# Nanobody design against flagellar assembly factor FliW

The target was the flagellar assembly factor FliW from Paenibacillus.

Target sequence: MLSQFNGIQVSFQGSILGFDELDTFVMEAVEETPFAYLNSIENPELSFLVTPPFQWYKNYELQLSDLLKKRLNTERPEEILVLSIVTIRDPQQASTINLMAPLIINVSRRVGLQHVFHEQTAYKTNSPLFADDQGEGGEK

Starting nanobody, numbered sequentially along the chain: EVQLVESGGGLVQAGESLRLSCAASGSSFNISEMGWYRQPPGKQREGVAAISVGGLINYAESVKGRFAISKANAKNTVYLQMNSLRPEDTAVYYCKVYGNNRWYWGQGTQVTVSS

Co-folded model of the target and the binder:
Amino acid sequence: MLSQFNGIQVSFQGSILGFDELDTFVMEAVEETPFAYLNSIENPELSFLVTPPFQWYKNYELQLSDLLKKRLNTERPEEILVLSIVTIRDPQQASTINLMAPLIINVSRRVGLQHVFHEQTAYKTNSPLFADDQGEGGEK
Amino acid sequence: EVQLVESGGGLVQAGESLRLSCAASGSSFNISEMGWYRQPPGKQREGVAAISVGGLINYAESVKGRFAISKANAKNTVYLQMNSLRPEDTAVYYCKVYGNNRWYWGQGTQVTVSS
């Protein structure tokens, strides 16, 4: 549940790909679901629907490099919230989650960034969200 | 480009009912959340009813038991059934939807409840 983070402001410092003019987002949790909206302060119409990827892909792996830890100003893993951007479609089974470019947030420091996996990764930008197939993410 | 069209507003007497519709148009547009807001004369816009991305339905306390929100996904349409209308329900009613990384607002439909 993302309800504990409802209303927090997070500075992304222009790190969201394609939206480098946007800095600050406010989280709006969707009650009784694993979803939230990240609503832009600079452009109030713009919002990303997000969810923790580990909720849907149990084998999803994200290791924070020393560079990422410095950029997130974090020394403790419990400060880190990982969110993936979701696209809801009709039928619902066509909905997707972006596993290739997660948002990584230090909830204590209120800073975040979008991390993009290297081109060698098996993670995709359009993995199924509501699916029986959870094999994406390198498990053999 | 998404266009939202509200309809069903009008002038009614207290105790009567109205049904508002909000239809979204646009190819490849899928709505994950839908809601109704209203702006009474001289007051700030306030939430009335919403269907969230998980299918949960929420109502403002002032309309609970009198209003019912519903949707027709195949038509990308959300409805607001308003029963037992009161003069304080007089407002411009707006639909609000989320899709394609954006919030969209309708232009509004006037509801006027005479005493």

All structures and effects on binding below are a model's predictions, presumably reasonable but never measured.

## CDR2 and CDR3

Trial 1 combined G54->D in the binder's CDR2 with R102->L in CDR3. G54 had no lasting contact with the target, while R102 lay against target E45 and formed a salt bridge with it. The pair was predicted to destabilize the complex severely. The variant could not be placed reliably on FliW. Losing the charge pair may have contributed, but the two changes could not be judged separately.

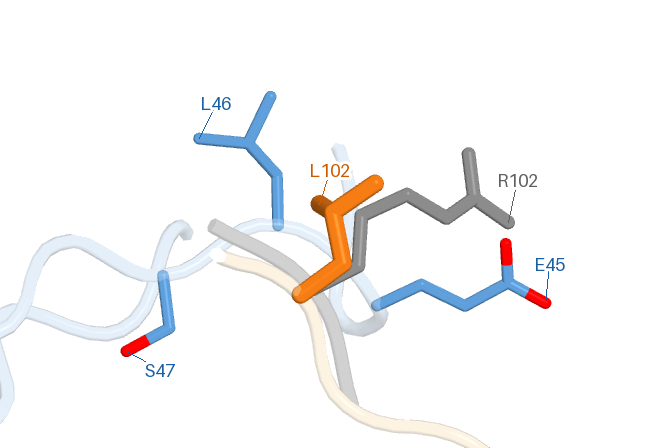
R102->L overlaid on the earlier design's pose, with the old side chain in gray, the new one in orange and target E45, L46 and S47 in blue. Dashes in these pictures mark polar contacts in a single prediction; the text goes by what most predictions agree on, which may be fewer bonds.

Trial 2 returned to the starting design and made only G54->F, again replacing the glycine that lacked a steady partner. The modelled interface improved, and this variant became the incumbent. The new ring rested against target F35, W56, Q92 and F130, probably covering a largely aromatic surface that glycine had left unused.

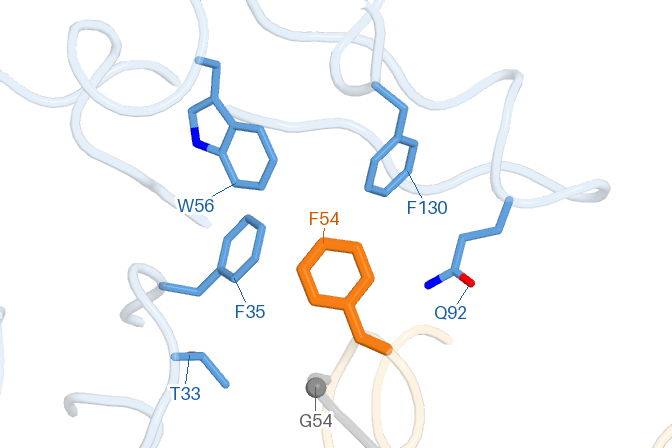
G54->F with target T33, F35, W56, Q92 and F130.

In trial 3, R102->N replaced the arginine paired with target E45. The modelled interaction got weaker, and no dependable binding geometry emerged. A short, neutral amide cannot form a salt bridge, which suggests that arginine's charge or reach mattered.

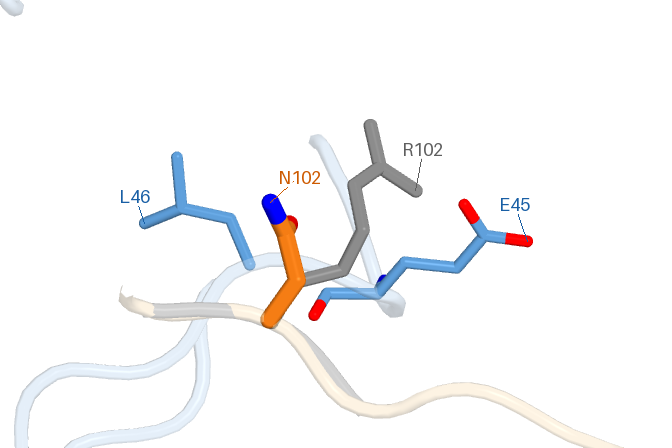
R102->N beside target E45 and L46.

Trial 4 made W103->Y. The tryptophan had leaned on target Y37 and S47, hydrogen-bonded to N39 and S47, and paired its backbone with that of E45. The modelled interface deteriorated sharply. The variant's placement was too uncertain to read contacts from, but tyrosine presumably could not match the indole's breadth and hydrogen-bonding geometry.

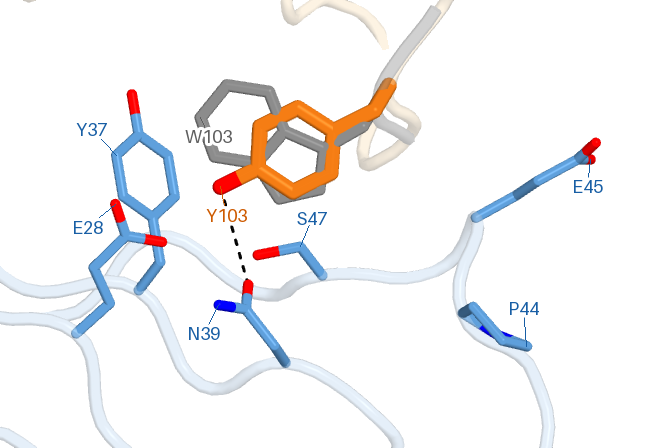
W103->Y among target Y37, N39, E45 and S47.

Trial 5 tested Y98->H, where tyrosine had touched target Y37, S47 and L49 and hydrogen-bonded to the backbone of S47 and L49. The change was predicted to stabilize the complex and was kept. Histidine retained the Y37 contact and the bond to S47 but gave up L49. In the binder's CDR1, S32 gained a hydrogen bond to target Y37, and N30 traded a bond to the backbone of target D90 for contact with I88. The smaller ring may have let the neighbouring loops settle more comfortably.

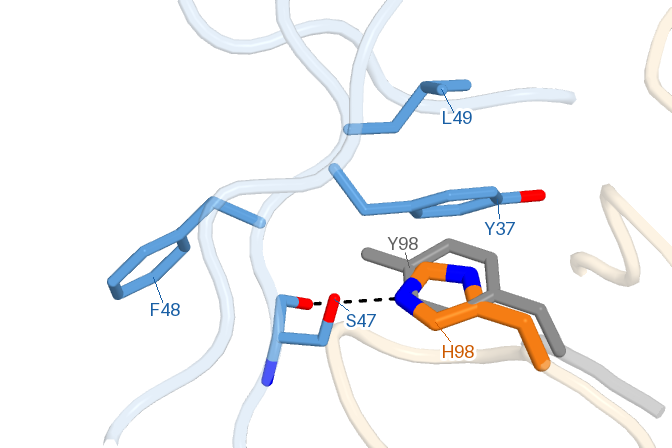
Y98->H with target Y37, S47, F48 and L49.

Trial 6 introduced R102->P at the salt bridge to target E45. The modelled interaction became much weaker, with no trustworthy placement of the binder. Besides removing the charge, proline may have distorted the main chain between binder N101 and W103, both of which hydrogen-bonded to the target's backbone.

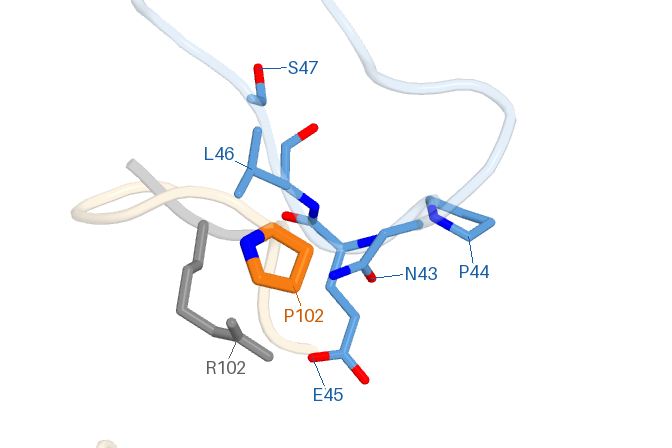
R102->P overlaid on the earlier design's pose, near target N43, P44, E45, L46 and S47.

## CDR1, CDR2 and the surface around target F35 and I88

Trial 7 paired V53->F with R102->A. The valine had sat against target F35 and L49, and the arginine against E45. Together the changes were predicted to destabilize the complex. F53 reached target I88, Q92 and F130 instead, while binder F54 lost F130, and A102 only grazed target E45, L46 and S47. The adjacent phenylalanines may have competed for one surface, although the missing salt bridge could also account for the result.

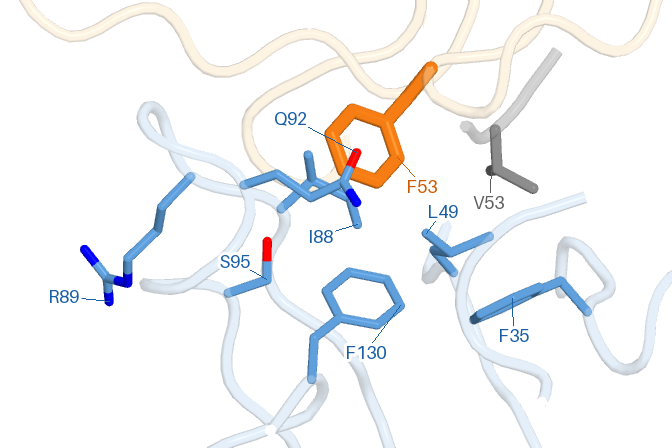
V53->F with target F35, L49, I88, Q92 and F130.

Trial 8 made E33->M and F54->A. Binder E33 had touched and hydrogen-bonded to target Y37, and F54 by then contacted target F35, I88, Q92, L129 and F130. A large deterioration of the modelled interface followed. M33 scarcely reached Y37, and A54 met only target T33. Binder S32 also lost its bond to Y37, and R102 no longer lay closely against target E45. Both the lost polar contacts and the lost ring were plausible causes, though neither change was isolated.

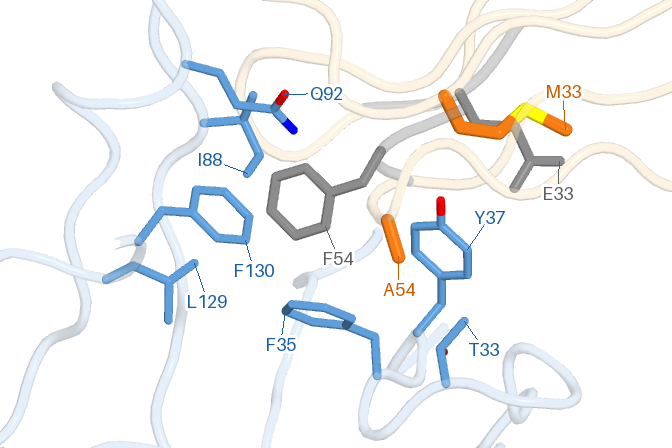
F54->A and E33->M with target T33, F35, Y37, I88, Q92 and F130.

In trial 9, V53->G removed the side chain that touched target F35 and L49. The modelled interaction got stronger, making this the incumbent. The G53 backbone hydrogen-bonded to target Q92, and binder F54 gained contact with target V30. Binder N30 moved from target I88 to T87, while S32 lost its bond to target Y37. Given that phenylalanine had brought no evident benefit here, CDR2 probably gained more from room to adjust its backbone than from bulk at position 53.

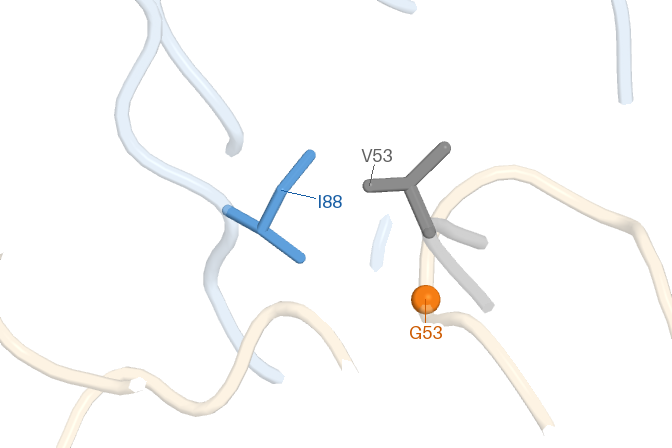
V53->G near target I88, with the old binder overlaid on the new pose.

Trial 10 combined F29->L and S32->A in CDR1. F29 had no persistent target contact, and S32 rested on target I88. The pair was predicted to stabilize the complex, and both changes were carried forward. L29 likewise had no steady partner and A32 still met I88, so the contacts did not explain the gain. Alanine may have suited its nonpolar neighbour, or leucine may have altered the loop's internal packing.

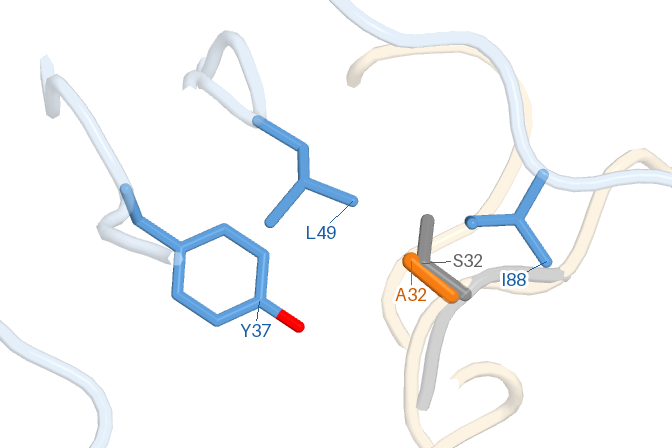
S32->A with target Y37, L49 and I88.

## Loop positions around the main contacts

Trial 11 made N101->R in CDR3. The asparagine had lain against target F48 and shared a backbone hydrogen bond with S47. The modelled interface deteriorated. Arginine preserved both contacts, leaving the cause unclear. Its long, charged side chain may have fitted this part of the loop less well than a compact amide.

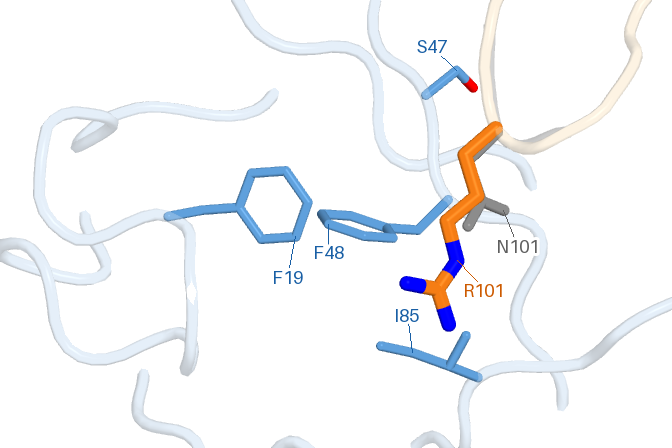
N101->R with target F19, S47, F48 and I85.

Trial 12 tested I31->S at a CDR1 residue that only brushed target I88. This was predicted to destabilize the complex greatly. Serine's contact was just as marginal, but other binder residues shifted: A32 lost target I88, N30 moved from target T87 to R89, and F54 exchanged target V30 for F130. The isoleucine probably supported the loops from within, positioning the residues that met FliW.

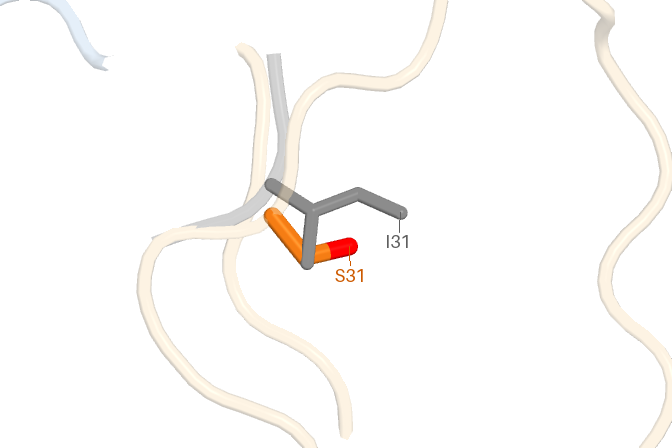
I31->S, with no target residue near enough to be drawn.

In trial 13, G55->Y replaced a CDR2 glycine in faint contact with target Q92. The modelled interaction weakened considerably. Tyrosine found no stable partner, binder G53 lost its bond to Q92, and F54 came away from target V30 and T33. Glycine may have allowed a turn that was hard to maintain with a large side chain.

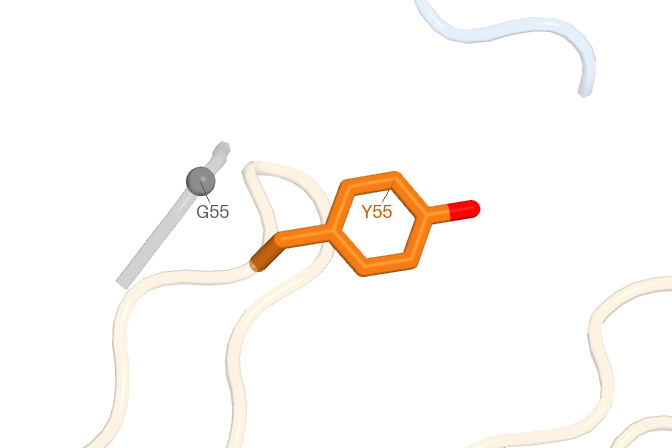
G55->Y, with no target residue within drawing range.

Trial 14 made N101->L, replacing the asparagine that touched target F48 and bonded to the S47 backbone. The modelled interface deteriorated markedly. Leucine kept the same contacts, as arginine had, so again they offered no explanation. Since a charged and a hydrophobic replacement both fared poorly, asparagine may have favored the local shape of CDR3, as it often does in turns.

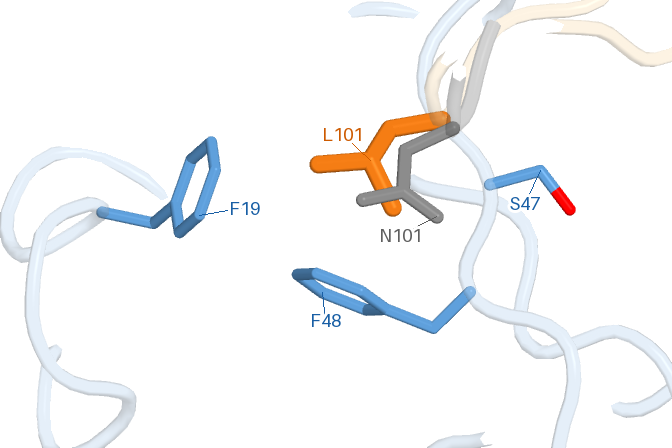
N101->L with target F19, S47 and F48.

Trial 15 introduced L56->Y in CDR2, where leucine rested on target T33. The modelled interaction strengthened, and the variant became the incumbent. Tyrosine contacted the same threonine, so no new partner accounted for the gain. Its flat ring and hydroxyl may have better suited this rather polar target loop.

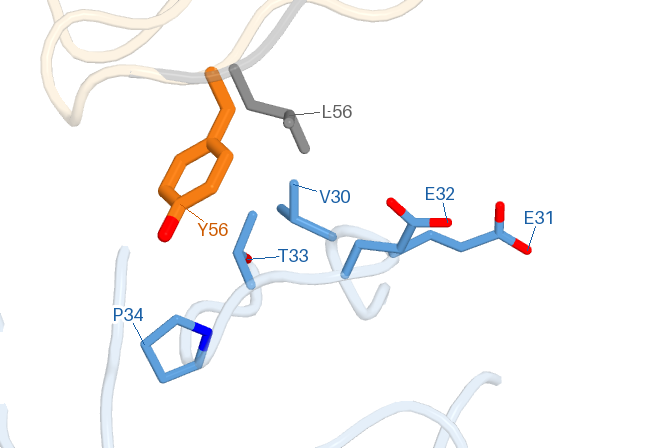
L56->Y beside target V30, E31, E32, T33 and P34.

Trial 16 tested S52->F at a CDR2 serine with no sustained target contact. The predicted stability of the complex was essentially unchanged, and the incumbent stayed. F52 touched target V30, F35, Y37 and L49, but binder F54 shifted from V30 and L49 to target Q92 and F130, and G53 lost its bond to Q92. The new ring apparently took over surface that F54 already covered, so gains and losses may have cancelled.

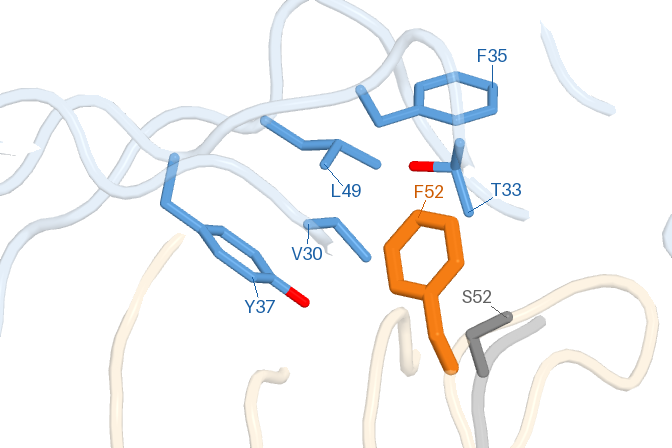
S52->F with target V30, T33, F35, Y37 and L49.

## The whole interface

The best design came from trial 15 and carried F29->L, S32->A, V53->G, G54->F, L56->Y and Y98->H. Its interface was predicted with confidence, and the modelled interaction was far stronger than at the start.

Final nanobody: EVQLVESGGGLVQAGESLRLSCAASGSSLNIAEMGWYRQPPGKQREGVAAISGFGYINYAESVKGRFAISKANAKNTVYLQMNSLRPEDTAVYYCKVHGNNRWYWGQGTQVTVSS

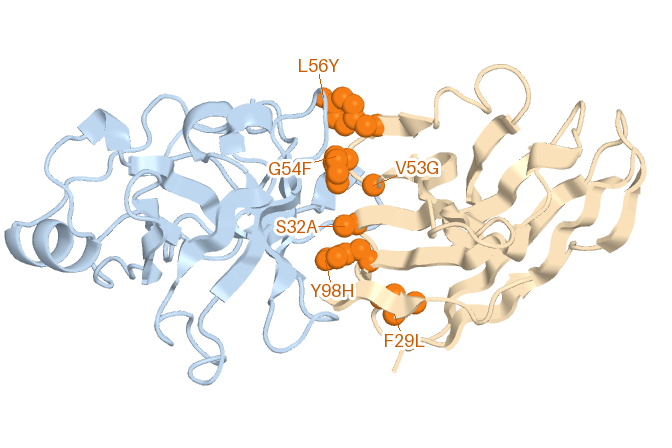
The final complex, with the target in pale blue, the binder in pale orange and the side chains that differ from the start as orange spheres.

On the target's hydrophobic surface around V30, F35, L49 and I88, the predictions favored a phenylalanine at binder position 54 flanked by glycines. G53 offered its backbone to target Q92, G55 seemed to preserve the turn, and tyrosine was preferred to leucine at position 56, against target T33. Further rings brought no net benefit at 52, did harm at 55, and at 53 were tried only in a pair that fared worse.

Around target Y37 and the stretch from E45 to F48, the predictions favored a CDR3 that paired with the target's backbone. Its preferred residues were the compact histidine at 98, asparagine at 101, a positively charged arginine at 102 facing E45, and a broad, hydrogen-bonding tryptophan at 103. In CDR1, the favored design kept E33 as a polar partner for target Y37 and a small residue at 32 against I88, with A32 and L29 tested only together. Binder N30 and framework N73 added contacts with target T87 and D90, respectively.

The predictions argued against removing the charge at binder position 102, shrinking W103, or putting arginine or leucine at 101. They also favored keeping I31 and G55, which hardly touched FliW yet appeared to hold the contacting residues in place.